The starting design was an antibody Fv modelled against an HTH arsR-type domain-containing protein from Cyanobacteriota.

Target sequence: MQSISPTIISGFHALSDPLRITILELLREQELCVCELGEALGVTGSKLSFHLKTLKDAGLVRSRQEGRWIYYGLNLAQFVALEQYLSEYRRFSQILPARPCT

Starting design: VH: EVQLVQSGAEVKKPGSSVKVSCKASGYTFTTGALHWVRQAPGQGLEWIGEIYTLVGLPNYNQKFKDRATLTVDKSTSTAYMELSSLRSEDTAVYYCARTAYRYKKDTYEAIWGQGTLVTVSS VL: DIQMTQSPSSVSASVGDRVTITCKASQGIGDELAWYQQKPGKSPKLLIYAAGKLASGVPSRFSDSGSGTDFTLTISSLQPEDFATYFCQQYYSSTETFGGGTKVEIK

A model of the two together, with the target as the first chain:
């Protein structure tokens, strides 16, 4: 049995929040600066920073600084990792029946 | 001018459902979140939940998660709150409110609808 | 949920008085606290957010102090239009909660 990367758990944790899903939907087609995200979401800077940190620590987004602006974008490699983890359950579709308790 | 205009007062019987509408104007509807808050007569404010209008994903107060449903219709810029299995203690004024944060100005705004009285009586 | 305990429940005061209202959170909320004013039959109106920033158009006689768990709204010189009920609200957690309210009445 292979060990499961800790980022798999943090990835699914980070996805289980409506605000964080909304952030990811905003980032689907382009990188956005923190100000664009804050205005689109209607949340304060501290609340936004918390959720962006959760996404970044889970590997779902990455940031880069360009001048005085910080830009966020999706880290598609982590989305692939989460997808592959889920697909492993389908790869071997036969589940053995339980042994009788005796 | 940002405006939230709510549907009119309703009288409901116990066990039924109510759906309150909140029509937004004066801003881009898909920005920010819409909140639902209620106030029973003579009582304080109770947060029911919020919905991020871009994607239509709600976030509920645990107390209401089994009975409340928040939805949006982007084509009409209208949000809805449905509360099922009504009881007499659900008698309250129901408010929608929009919050916005203008990052460059570092300002937070909250605009409230006029409220909708829902009365639950037999 | 984060419980918001507001005191006093009511205050009798005269025009010109200094009025102080306190709000305690059951756990730390940083500066993610707002104050609302509500007059009878009206929707709440935002006064203060981020534990001290005045909303647009709010007179400077309103102020807030505190951080973490203990917050104070102050009306430095009460005016006739300030007789209302005041609520604190935390928006730190995903479930937002309000204090029980403080009614400011004419003495």

Every structure and outcome here was computed from predicted interfaces, not measured. Binder residues are labelled heavy or light, and numbering runs sequentially along each chain.

In CDR-H2, heavy Y52, L54, V55, L57 and N59 covered the target helix spanning P18 to L26. Heavy G32 shared a backbone hydrogen bond with target A40. In CDR-H3, heavy Y101 and Y108 lay along the target's G42 to T44 loop, while heavy Y103 met target V34 and C35. Light E32 and Y91 reached the next target helix, around S46 and K47.

## Variant 1: heavy A33Y

The heavy A33Y variant was predicted to bind far less strongly than the starting design, which remained the current lead. This CDR-H1 alanine had only grazed target L41, and with tyrosine the complex could not be placed reliably. There was probably no room for a ring.

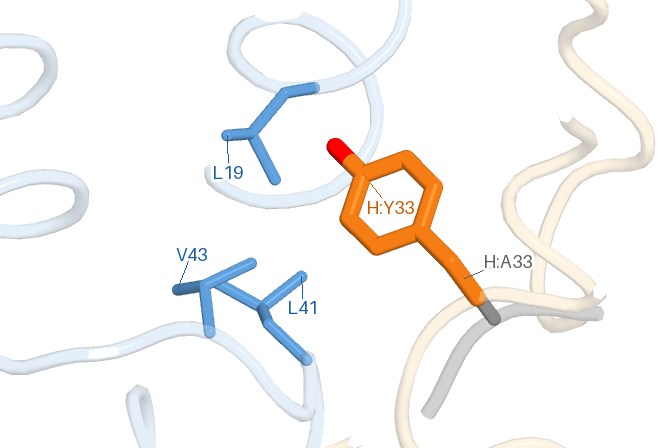
Heavy A33Y is laid onto the earlier pose near target L19, L41 and V43, with the old side chain gray, the new one orange and target residues blue. The close-ups each come from a single predicted structure, whose polar contacts are dashed; a bond that most other predictions lack is treated as absent in the text.

## Variant 2: light E32D

Light E32D seemed to help predicted binding, and this variant became the current lead. The CDR-L1 glutamate had hydrogen-bonded to target S46 and the K47 backbone, whereas aspartate bonded to the backbone of both. The shorter acid may have fitted better at the start of this helix, where backbone NH groups typically lack partners. Light E96 also gained a salt bridge to target K47, and heavy T99 a hydrogen bond to target G42, although some CDR-H3 packing was lost.

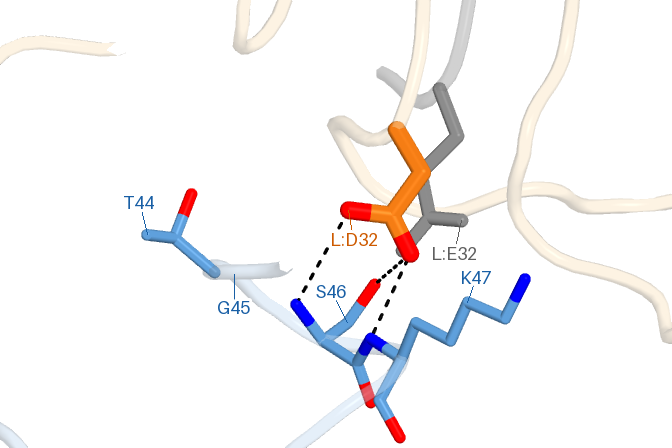
Light E32D is shown with target T44, G45, S46 and K47.

## Variant 3: heavy V55K and Y103V, light D32E

The expected effect of heavy V55K, heavy Y103V and light D32E on affinity was detrimental, and none was kept. Lysine formed a salt bridge with target E25 but left T22, valine lost target E36 and E39, and glutamate gave up the bond to the target S46 backbone. Reversing light E32D plausibly contributed, but the costs could not be separated.

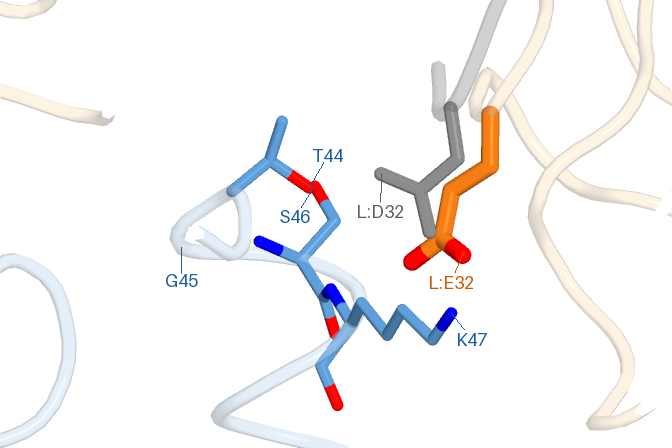
Light D32E is shown with target T44 through K47.

## Variant 4: heavy Y103W

In the model, heavy Y103W made the binder no more or less sticky, so the lead stood. Tryptophan kept target C35 and E39, traded E36 for W69, and added a hydrogen bond to E39. These gains and losses may have balanced.

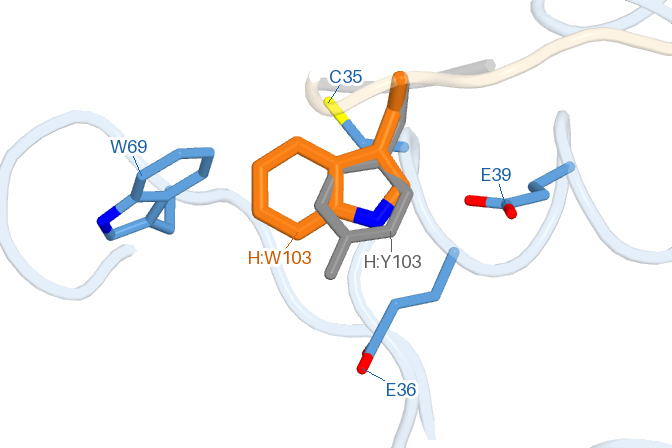
Heavy Y103W is shown with target C35, E36, E39 and W69.

## Variant 5: heavy Y103K, light I29V and Y92Q

With heavy Y103K, light I29V and light Y92Q, the binder was expected to bind as avidly as the current lead, which was retained. Lysine still lay against target C35 and E39, but lost E36 and formed no salt bridge. Both light positions were marginal to the interface before and after. Placing a positive charge beside target acids brought no evident gain in this combination.

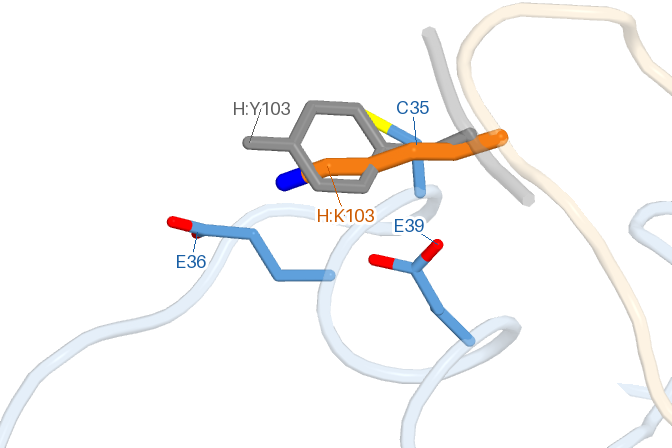
Heavy Y103K is shown with target C35, E36 and E39.

## Variant 6: heavy V55L

The heavy V55L variant was predicted to bind about as strongly as the current lead and was set aside. Leucine stayed against target E25 and exchanged T22 for I21, apparently swapping one patch of the helix for an equivalent one.

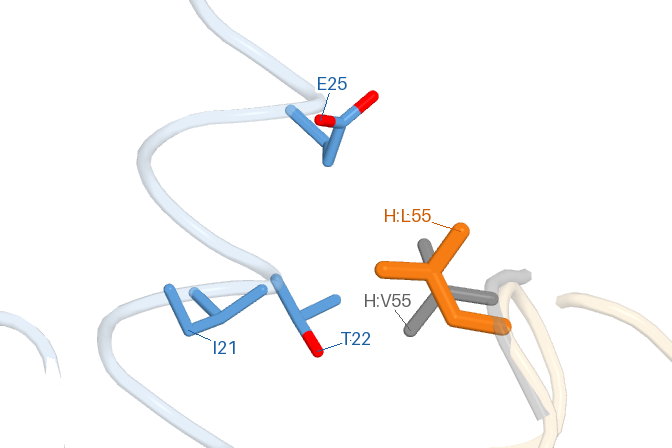
Heavy V55L is shown with target I21, T22 and E25.

## Variant 7: heavy Y52H

Heavy Y52H seemed to hurt predicted binding severely and was dropped. Tyrosine had covered target P18 and L19. Histidine kept L19 and hydrogen-bonded to the target L41 backbone, but both it and heavy L57 lost target P18, and heavy T99 lost its bond to target G42. A smaller, more polar ring probably covered this nonpolar patch poorly.

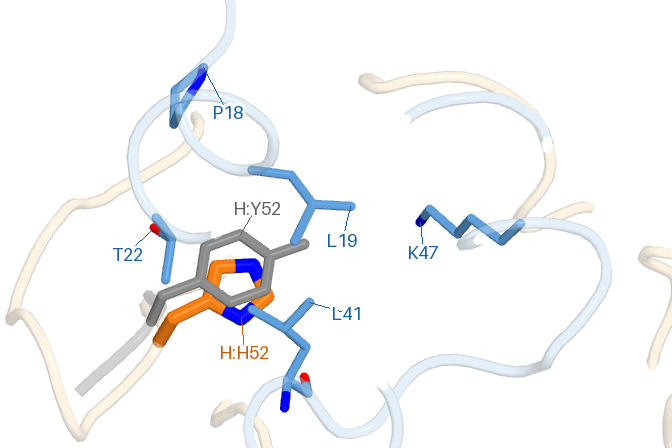
Heavy Y52H is shown with target P18, L19, T22, L41 and K47.

## Variant 8: heavy N59I

The computed effect of heavy N59I on affinity was detrimental, so asparagine stayed. Both side chains rested against target P18, and the contacts did not explain the difference.

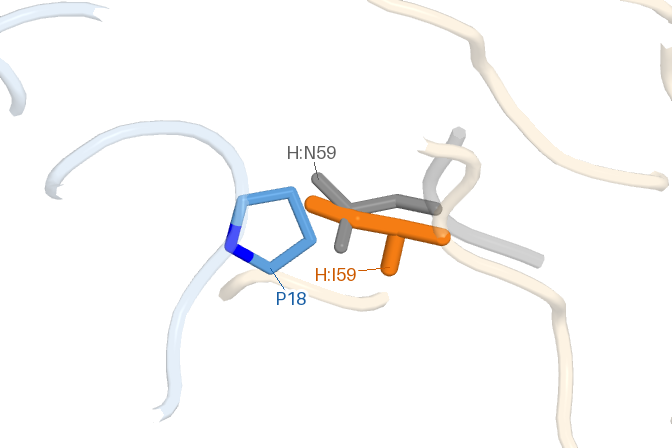
Heavy N59I is shown with target P18.

## Variant 9: heavy Y52M

Heavy Y52M made the modelled binder much less sticky and was rejected. Like histidine, methionine held target L19 but lost P18, and light D32 also let go of target S46. Hydrophobicity alone therefore seemed insufficient. Proline often stacks well against a broad aromatic face, which a flexible methionine cannot offer.

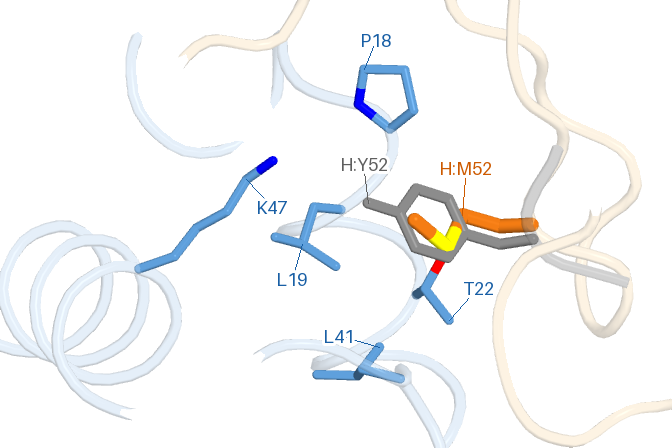
Heavy Y52M is shown with target P18, L19, T22, L41 and K47.

## Variant 10: heavy Y103M, light D32S and S94Y

With heavy Y103M, light D32S and light S94Y, the binder was expected to bind less avidly than the current lead, which stood. Methionine preserved the contacts with target C35, E36 and E39. Light S32 hydrogen-bonded to target S46 but lost both bonds to the helix backbone, while light Y94 replaced a hydrogen bond to target D17 with packing against D17 and H51. The lost polar contacts were a plausible cause, though no mutation was isolated.

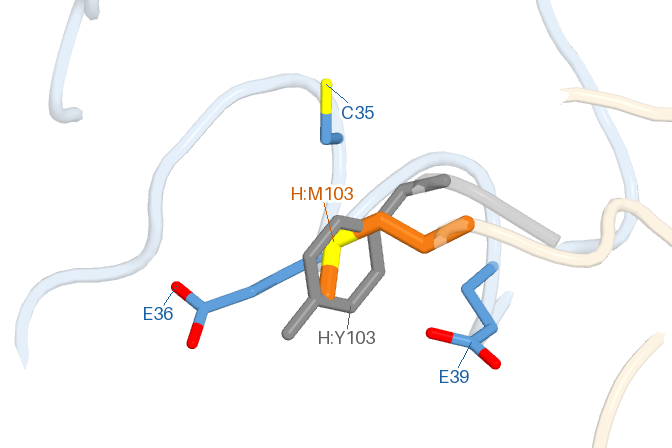
Heavy Y103M is shown with target C35, E36 and E39.

## Variant 11: heavy L54E, light Y91D and Y92V

The variant carrying heavy L54E, light Y91D and light Y92V was predicted to bind about as strongly as the current lead and was not adopted. Glutamate touched target L26 as leucine had, aspartate replaced a backbone hydrogen bond to target K47 with a salt bridge, and valine made no lasting contact. The new charge pair may have offset the cost of an acid beside a nonpolar residue.

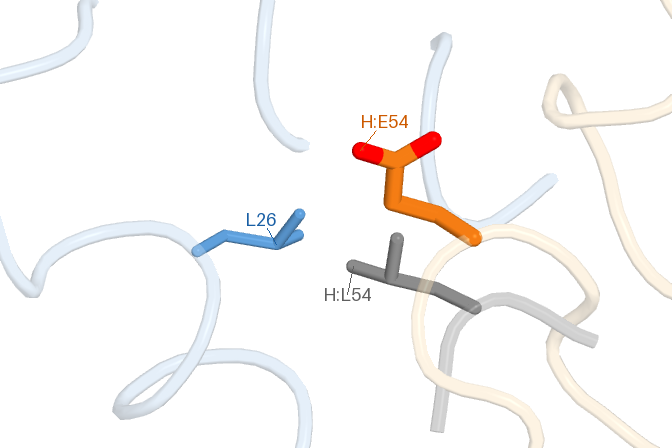
Heavy L54E is shown with target L26.

## Variant 12: heavy Y52W

Heavy Y52W seemed to help predicted binding and joined light E32D in the current lead. Tryptophan kept target P18 and L19 and also reached L41, spanning two helices. Heavy V55 gained target I21, and the heavy Y103 backbone bonded to target E39, although light D32 lost target S46. Taken with histidine and methionine, this suggested that the site rewarded a large aromatic surface.

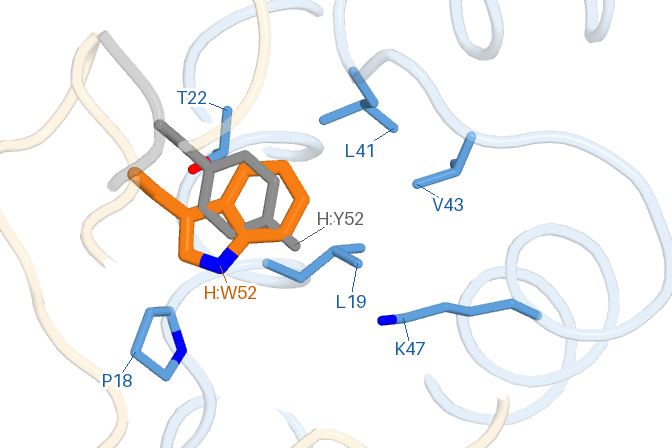
Heavy Y52W is shown with target P18, L19, T22, L41, V43 and K47.

## Variant 13: heavy P58I

The expected effect of heavy P58I on affinity was detrimental, and proline was retained. Either residue only brushed target P18, so the contacts offered no explanation. Proline may have helped hold CDR-H2 in shape.

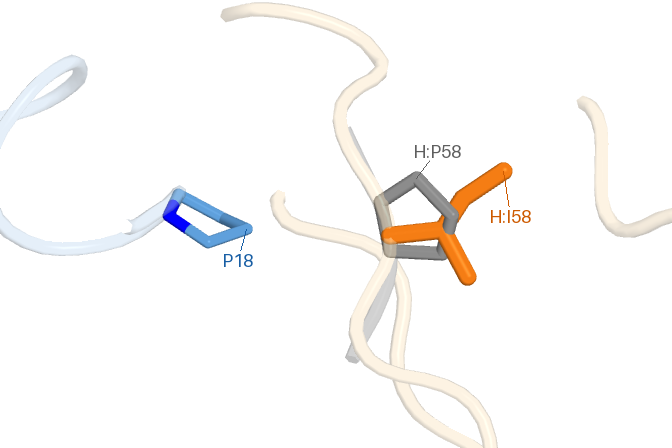
Heavy P58I is shown with target P18.

## Variant 14: heavy V55T

Heavy V55T left the modelled binder about as sticky as before, and the lead was unchanged. Threonine kept target E25, lost I21, and settled against T22 with a hydrogen bond. Because a hydroxyl must give up water to make such a bond, the net gain may have been negligible.

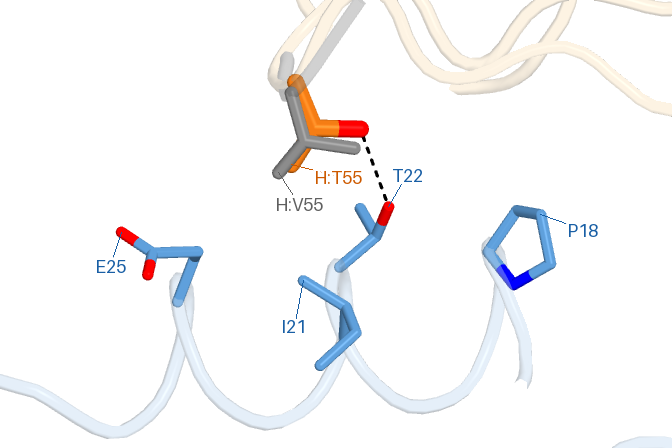
Heavy V55T is shown with target P18, I21, T22 and E25.

## Variant 15: heavy T31I, L57Y and R102K

With heavy T31I, L57Y and R102K, the binder was expected to bind far less avidly than the current lead, and all three were discarded. Heavy L57 had sat against target P18 and I21, while heavy T31 and R102 had only skimmed target A40 and E39, respectively. No dependable pose emerged for the variant. Crowding by tyrosine was one possibility, but no single mutation could be blamed.

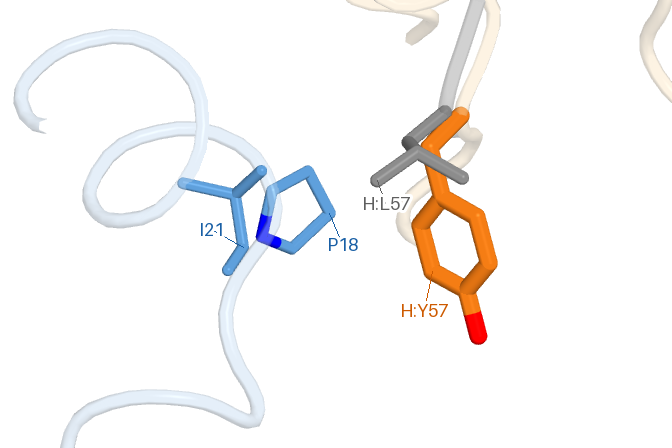
Heavy L57Y is shown with target P18 and I21.

## Variant 16: light Y91D

The light Y91D variant was predicted to bind about as strongly as the current lead and was not carried forward. Both residues bonded to target K47 through their own backbone, which may explain the tolerance, and the salt bridge of variant 11 did not recur. Light D31 and D32 gained bonds to target S46, while heavy V55 lost target I21 and heavy Y103 lost its bond to target E39.

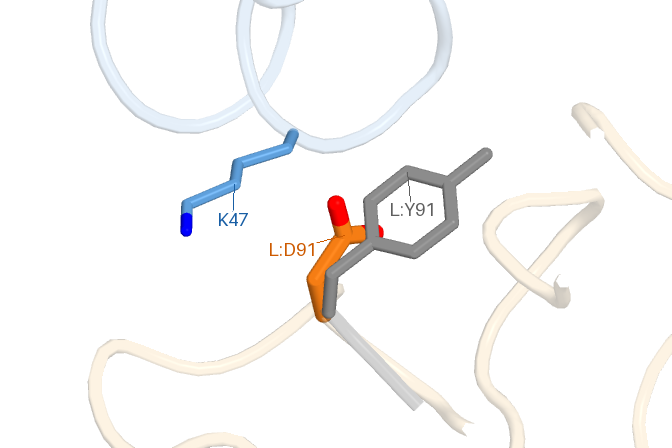
Light Y91D is shown with target K47.

## Variant 17: heavy G32L, V55T and Y103W

Together, heavy G32L, V55T and Y103W seemed to help predicted binding, and all three entered the lead. Leucine replaced glycine's backbone bond to target A40 with packing against L41, while heavy T31 took up a bond to the A40 backbone. Heavy T55 again bonded to target T22. Heavy W103 left target W69 and nestled among V34, C35, G38, E39, G45 and L48, hydrogen-bonding to the backbones of target G38 and V43.

Heavy V55T had been neutral alone, as had heavy Y103W on an earlier lead, and heavy G32L was never tried alone. The gain could therefore have come from the leucine or from cooperation that reseated the tryptophan.

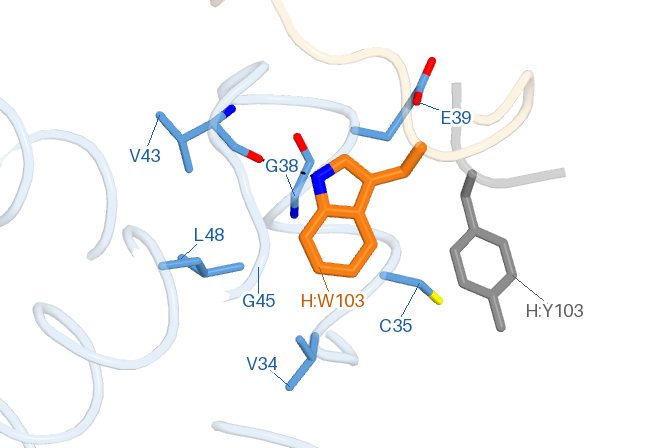
Heavy Y103W is shown with target V34, C35, G38, E39, V43, G45 and L48.

## What the predictions favored

Variant 17 was the best design overall and was predicted to bind far better than the start. It carried heavy G32L, Y52W, V55T and Y103W, together with light E32D.

Final design: VH: EVQLVQSGAEVKKPGSSVKVSCKASGYTFTTLALHWVRQAPGQGLEWIGEIWTLTGLPNYNQKFKDRATLTVDKSTSTAYMELSSLRSEDTAVYYCARTAYRWKKDTYEAIWGQGTLVTVSS VL: DIQMTQSPSSVSASVGDRVTITCKASQGIGDDLAWYQQKPGKSPKLLIYAAGKLASGVPSRFSDSGSGTDFTLTISSLQPEDFATYFCQQYYSSTETFGGGTKVEIK

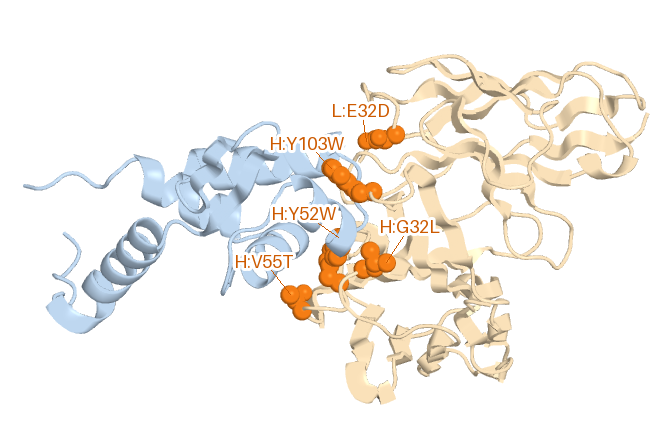
The final complex is shown with the target pale blue, the binder pale orange and side chains that differ from the start as orange spheres.

The predictions favored an interface carried mainly by the heavy chain. The clearest preference was for a large aromatic at heavy 52, where tryptophan finally covered target P18, L19, T22, L41 and V43. Leucines at heavy 32, 54 and 57 extended this nonpolar surface, while heavy 55 accepted valine, leucine or threonine. In CDR-H3, heavy A100 and Y101 followed the target's G42 to T44 loop, and heavy R102 formed a salt bridge with target E39. Tryptophan at heavy 103 made extensive contacts, but accompanied a gain only in combination.

On the light chain, the predictions favored a short acid at position 32, near target S46 and K47, although it was not among the final model's steady contacts. Light 91 tolerated either tyrosine or aspartate.

The predictions argued most strongly against a bulky ring at heavy 33, histidine or methionine at heavy 52, and the combination of heavy T31I, L57Y and R102K. They also disfavored isoleucine in place of heavy P58 or N59, so added hydrophobic bulk appeared useful only where its shape suited the site.